Reading the interface of a minibinder for HFN_0859

The target, UPF0763 protein HFN_0859 from Helicobacter fennelliae: MATTKSIKMSHFMQTNNIINASKISDSQMLLHLEKGSFDPHEMWFMKDDDENEYAVMPQNVLKKIISIIRNAHEEKVYLELSRDISQNTPIDFDDVMVVALERLESRRLPDGSLPQINTKAMVKELKKEYPNLFIDLNQYYFLQGLK

The starting minibinder, 74 residues long: MIIIEDDDEDAKELVSDVEFLVEYLREELGDEDEEGAEFEISLKVGGSWHVIIRSSRPEVLEKIIEIVRELFES

Here is the predicted structure of the unmutated complex.
Amino acid sequence: MATTKSIKMSHFMQTNNIINASKISDSQMLLHLEKGSFDPHEMWFMKDDDENEYAVMPQNVLKKIISIIRNAHEEKVYLELSRDISQNTPIDFDDVMVVALERLESRRLPDGSLPQINTKAMVKELKKEYPNLFIDLNQYYFLQGLK
Amino acid sequence: MIIIEDDDEDAKELVSDVEFLVEYLREELGDEDEEGAEFEISLKVGGSWHVIIRSSRPEVLEKIIEIVRELFES
Repeated sequence: MATTKSIKMSHFMQTNNIINASKISDSQMLLHLEKGSFDPHEMWFMKDDDENEYAVMPQNVLKKIISIIRNAHEEKVYLELSRDISQNTPIDFDDVMVVALERLESRRLPDGSLPQINTKAMVKELKKEYPNLFIDLNQYYFLQGLK
Repeated sequence: MIIIEDDDEDAKELVSDVEFLVEYLREELGDEDEEGAEFEISLKVGGSWHVIIRSSRPEVLEKIIEIVRELFES
């Protein structure tokens, strides 16, 4: 794990766009590109005289990064919701999932992303609102004992 | 930190995008109150805004590189 990360970092830093920044004055910096020419549409890594490291990216790359993060968040919420529903003894998983996904969509933000979702709390709310979609083990045992 | 002087829609969207990324990295890496992670700044180069991300924690840049690699390496 660590060896693999080191190799990837070293390769990325050596073969990708690197900028060395040096102060010329209080108001001026010299930017020296180690390889290639500057392309404003690519991501660059910058290092200054104090050994600080920076990532420099154009806005279009930032938007792609945000899209990846949002998609990963949605997949995580879906998997956690599926797991939490399965753990609460649904009578029909697909029926509960339909209702849960409608609830999830109602919480979607105006920009189309999902907020942080407590899926365990959401399933608890669904059980209270739609008790007929889940098996009630306490009532089941109570009915078995009415003899 | 971002300095915006006028009604540039790209600059406003840039601020929103940076704030989203900063919050994500803070939650993912557990750096909610740390002073060492700092996310600055826009730079306008050739009519295009650029974001500069600085961090004293190498795992922040490593996380960004991992995400970027998925975009450009398949």

The binder's second strand pairs with a target strand through backbone hydrogen bonds to Ala55, Met57 and Gln59. Its first helix lies against the target helix bearing Leu62, Lys63, Ile66, Ile69 and Arg70, and its second helix meets target residues including Met43, Phe45 and Ile65. Every structure and change in binding here comes from calculation, not experiment. Each candidate adds binder mutations to the reference, the best design so far, and is compared with it.

Q: How does S55E/I64F fare?

A: It underperforms badly in silico. In the reference, loop residue Ser55 grazes the target's Glu53, while Ile64 lightly touches target Met43 and Met57. The candidate has no reliable pose. Repulsion between glutamates or crowding by the ring could be responsible.

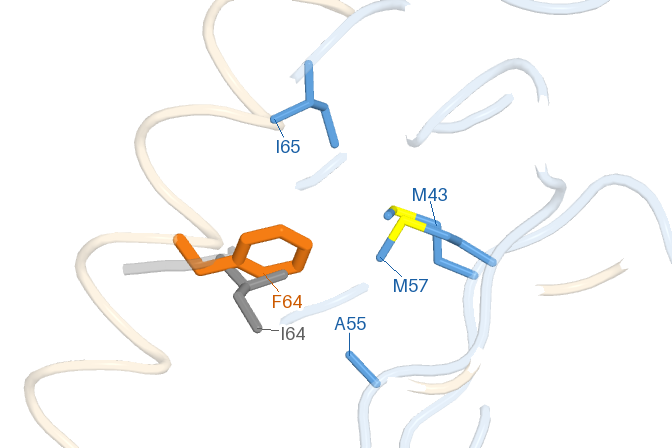
I64F near target Met43, Met57 and Ile65, with the old side chain gray, the new one orange and target residues blue. In every panel, a dashed line is a polar contact in that particular model; only those that persist from model to model count as bonds in the text.

Q: What does F72L do?

A: It is favored by the calculation and becomes the reference. Phe72, in the second helix, has no steady target contact, whereas Leu72 packs against target Val61, Lys64 and Ile65. The smaller, flexible side chain seems to fit this helical surface better. The pose shifts, bringing binder Leu21 and Val68 onto target Met57, though His50 loses a hydrogen bond.

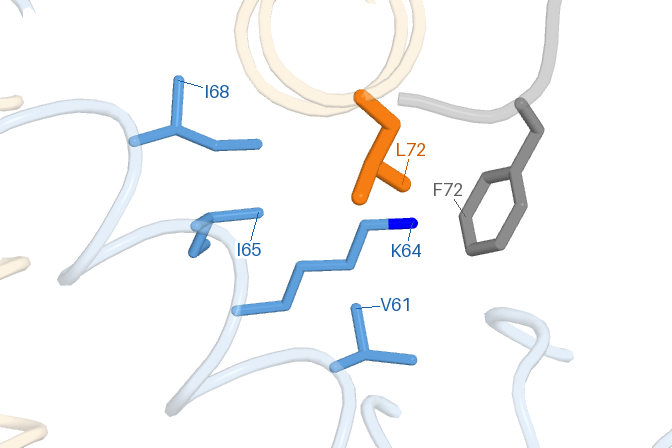
F72L beside target Val61, Lys64 and Ile65, with the old binder overlaid on the new pose.

Q: What follows from D17S?

A: The modelled interaction gets weaker. Asp17, in the first helix, rests on target Leu62 and Ile66 and forms a salt bridge with Lys63. Serine, short and neutral, keeps only Leu62, and binder Glu13 also loses its bridge to Lys63. Those lost charge pairs plausibly account for the drop.

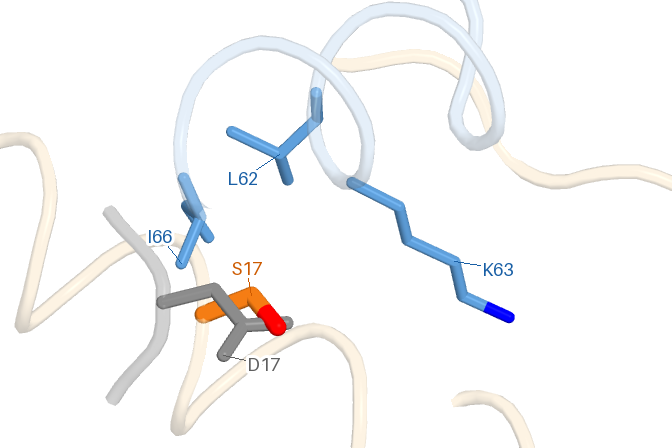
D17S beside target Leu62, Lys63 and Ile66.

Q: What about E66G/R69H?

A: The pair is predicted to be tolerated, without gain, so the reference stays. In the second helix, Glu66 has no steady target contact, and glycine only brushes target Lys8. Position 69 trades a hydrogen bond to target Asn16 for packing against Phe12, perhaps an even exchange.

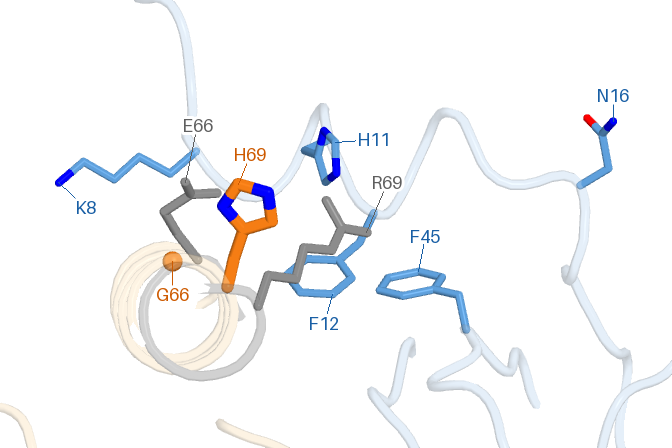
E66G/R69H near target Lys8, Phe12 and Asn16.

Q: How does D17L/L21E compare?

A: It is a far poorer predicted binder. The mutations remove Asp17's charge beside target Lys63 and put a charge where Leu21 covers the nonpolar target residues Met57 and Leu62. No dependable pose emerges, and either change might be at fault.

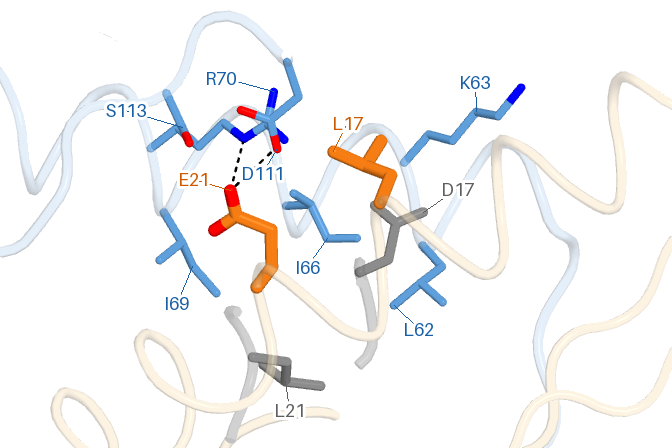
D17L/L21E near target Leu62, Lys63 and Ile66.

Q: And D17L alone?

A: The calculation strongly disfavors it, again finding no convincing pose. This mutation suffices to explain the previous result, leaving the effect of L21E unknown. Leucine, like serine, cannot pair with target Lys63, and its greater bulk may add to the cost.

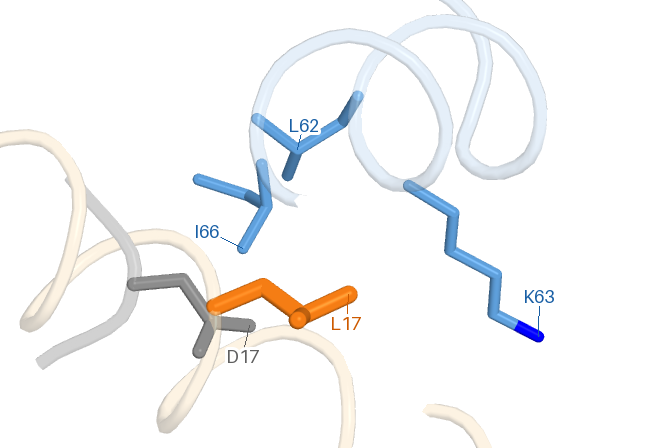
D17L beside target Leu62, Lys63 and Ile66.

Q: What happens with E62A/L72N?

A: It underperforms in silico. Glu62, in the second helix, packs against target Phe12, while alanine merely grazes Ile7. Polar Asn72 lets go of target Val61, Lys64 and Ile65, and the pose shifts, undoing the Met57 contacts that came with F72L. This fits a preference for leucine at 72, although E62A may contribute.

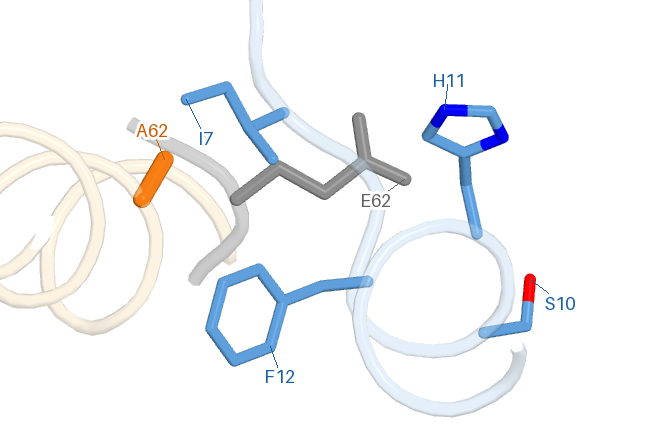
E62A near target Ile7 and Phe12.

Q: How does E13Q/R54L do?

A: It is predicted to be severely damaging. In the reference, first-helix Glu13 pairs with target Lys63, and Arg54 on the pairing strand lies against target Tyr54. With both charges gone, no reliable pose is found, and the two effects cannot be separated.

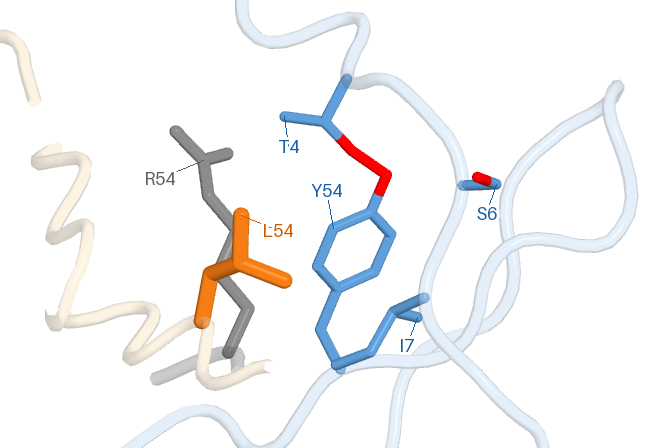
R54L near target Tyr54, with the candidate overlaid on the earlier pose.

Q: What does R54Q/L61I bring?

A: Predicted binding is about unchanged, and the reference stays. Gln54 preserves the contact with target Tyr54, suggesting that arginine's charge is dispensable. In the second helix, Leu61 hardly reaches target Ala55, whereas Ile61 packs against Phe45, Tyr54 and Ala55 in a shifted pose. The added contact brings the pair no net advantage.

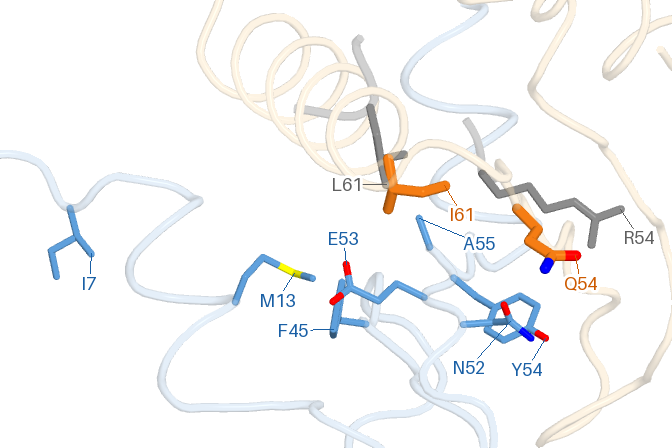
R54Q/L61I near target Phe45, Tyr54 and Ala55.

Q: What comes of E62M/V68W?

A: The calculation disfavors it. Position 62 moves from target Phe12 to Ile7. Val68, in the second helix, sits against target Met43, Met57 and Ile65, but tryptophan keeps only Met43 and adds Val61. The pose shifts and binder Leu21 leaves Met57. The large ring may pry the surfaces apart, though its effect is not isolated.

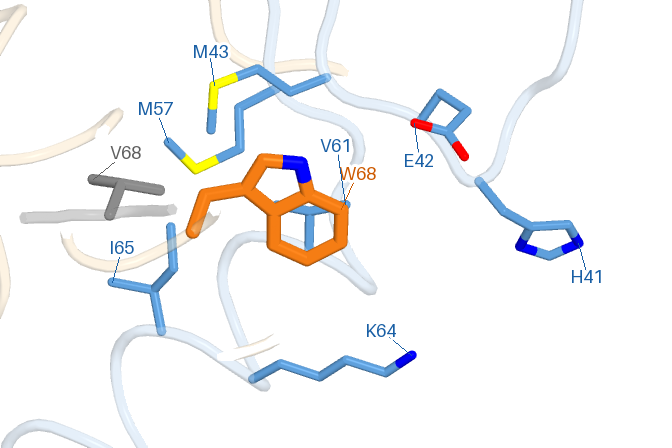
V68W among target Met43, Met57, Val61 and Ile65.

Q: How does H50W/I52L fare?

A: It outperforms the reference in silico and replaces it. Both positions lie on the pairing strand. His50 touches target Val56, Met57 and Pro58, while Trp50 keeps Val56 and Pro58 and extends to Ile19, Leu31 and Phe38. Position 52 moves from target Tyr54 to Met46 and Val56. Covering more of this hydrophobic surface probably helps, but the credit belongs to the pair.

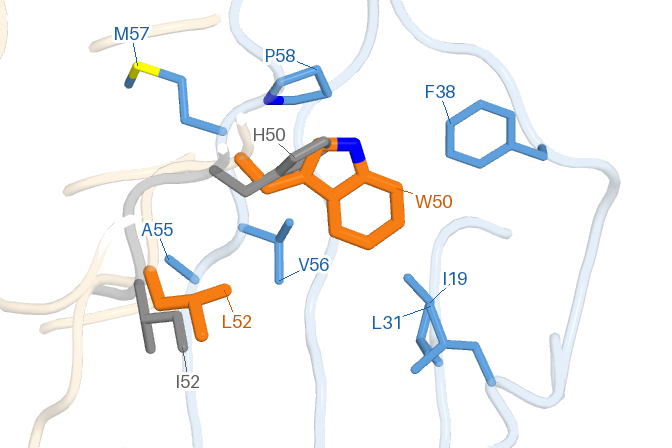
H50W/I52L beside target Ile19, Leu31, Phe38, Val56 and Pro58.

Q: What about F20L/E66R?

A: The modelled interaction holds level, so neither mutation is kept. Leu20, in the first helix, covers the same target residues as phenylalanine, Ile66, Ile69 and Arg70, so a ring appears unnecessary. Position 66 stays out of steady contact. Binder Asp17 gains a salt bridge to target Arg70 as Glu13 loses its bridge to Lys63.

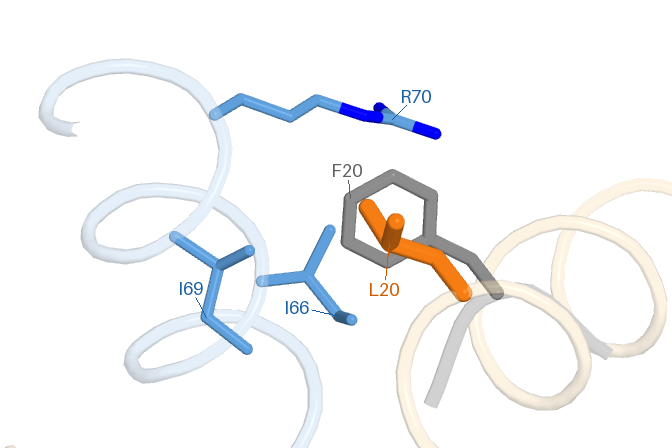
F20L against target Ile66, Ile69 and Arg70.

Q: What follows from L52D/L61V?

A: Predicted binding weakens sharply. Leu52 packs against target Met46 and Val56, but aspartate only skims the target strand, and binder Trp49 loses a hydrogen bond to target Gln59. Val61 retains leucine's contacts with target Glu53, Tyr54 and Ala55 and adds Phe45. A charge on a hydrophobic surface therefore seems the likelier cause.

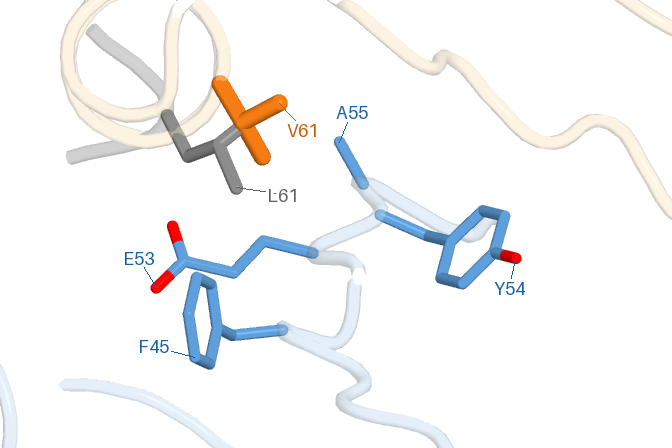
L61V beside target Phe45, Glu53, Tyr54 and Ala55.

Q: What does E27R do?

A: It is neutral in the calculation and is not kept. Glu27, in the first helix, has no steady target contact, and arginine just reaches target Gln116. The position seems too peripheral for its charge to matter.

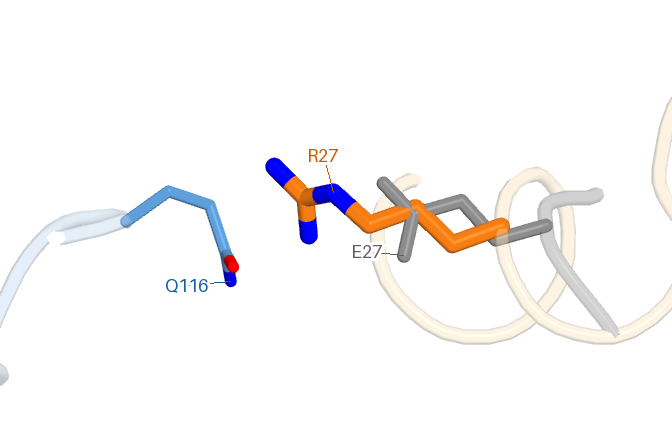
E27R near target Gln116.

Q: How does F20E/L61Y compare?

A: It is a better predicted binder and becomes the reference. Glu20 gives up phenylalanine's contact with target Ile69 but still packs against Ile66 and Arg70, adding a salt bridge to Arg70 despite the like charge of nearby Asp111. Tyr61 loses target Glu53, keeps Tyr54 and Ala55, and hydrogen-bonds to the Ala55 backbone. Either new polar interaction, or both, could explain the gain.

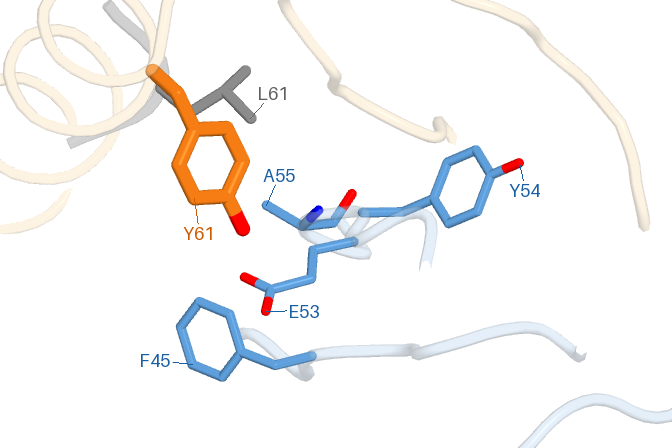
L61Y beside target Tyr54 and Ala55, with the old binder overlaid on the new pose.

Q: What does E27R do on this reference?

A: Again the calculation is indifferent, and Glu27 stays. Arginine now packs against target Gln116, where glutamate makes no steady contact, but touching this polar residue apparently adds little.

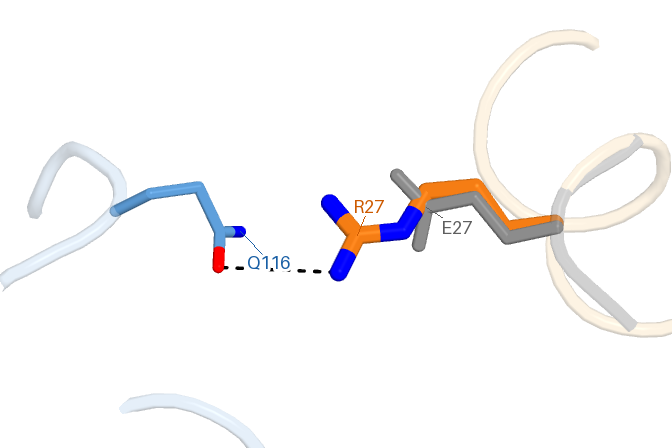
E27R beside target Gln116.

Q: What happens with R69V?

A: It is predicted to be highly damaging and is not kept. Neither arginine nor valine steadily contacts the target here, so the contacts do not explain the result. Valine's branched side chain suits helices poorly and might unsettle the binder's second helix, but that is conjecture.

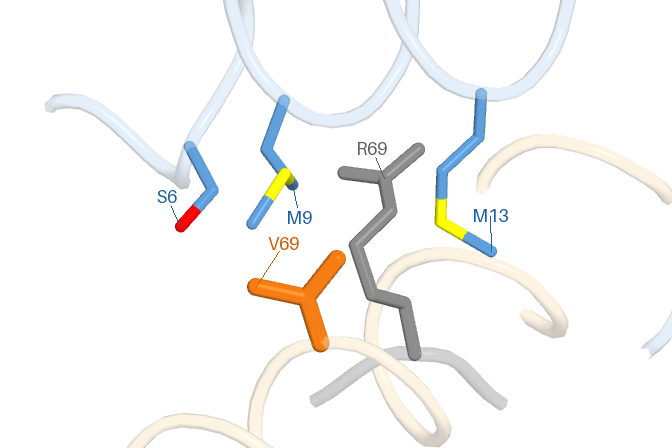
R69V near target Ser6, Met9 and Met13, with the old binder overlaid on the new pose.

The best design overall carries F20E/H50W/I52L/L61Y/F72L. It is a far better predicted binder than the start, and its interface is modelled with confidence.

Its sequence: MIIIEDDDEDAKELVSDVEELVEYLREELGDEDEEGAEFEISLKVGGSWWVLIRSSRPEVYEKIIEIVRELLES

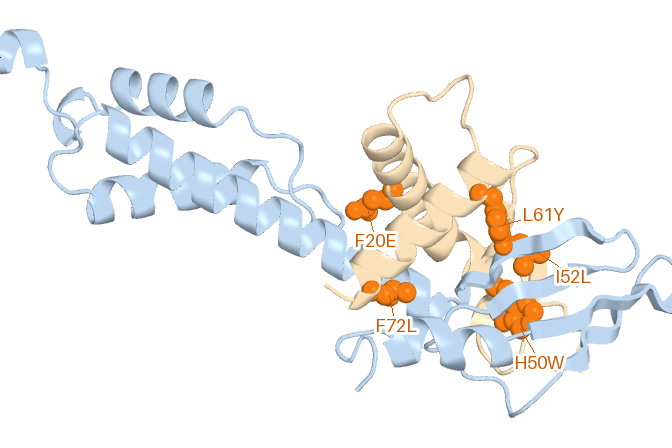
The final complex, with the target pale blue, the binder pale orange and side chains that differ from the start as orange spheres.

The predictions favor a binder that pairs its strand with target Ala55, Met57 and Gln59 and covers the neighboring hydrophobic surface. That means a large aromatic at binder position 50, reaching target Ile19, Leu31 and Phe38, together with leucine at 52 against Met46 and Val56. In the second helix, they favor compact Val68 on target Met43 and Met57, and Leu72 on Val61, Lys64 and Ile65. Tyr61, bonding to the target backbone, is favored jointly with Glu20, which pairs with target Arg70. Leu21 supplies nonpolar packing, and aspartate remains the preferred residue at 17, although its bridge to target Lys63 is not seen in the final model.

The calculations argue against serine or leucine at 17 and valine at 69. Less certainly, since the evidence comes from paired mutations, they also discourage a negative charge at 52, bulk at 64 or 68, and a polar residue at 72. The changes tried at 27 and 66 make little predicted difference.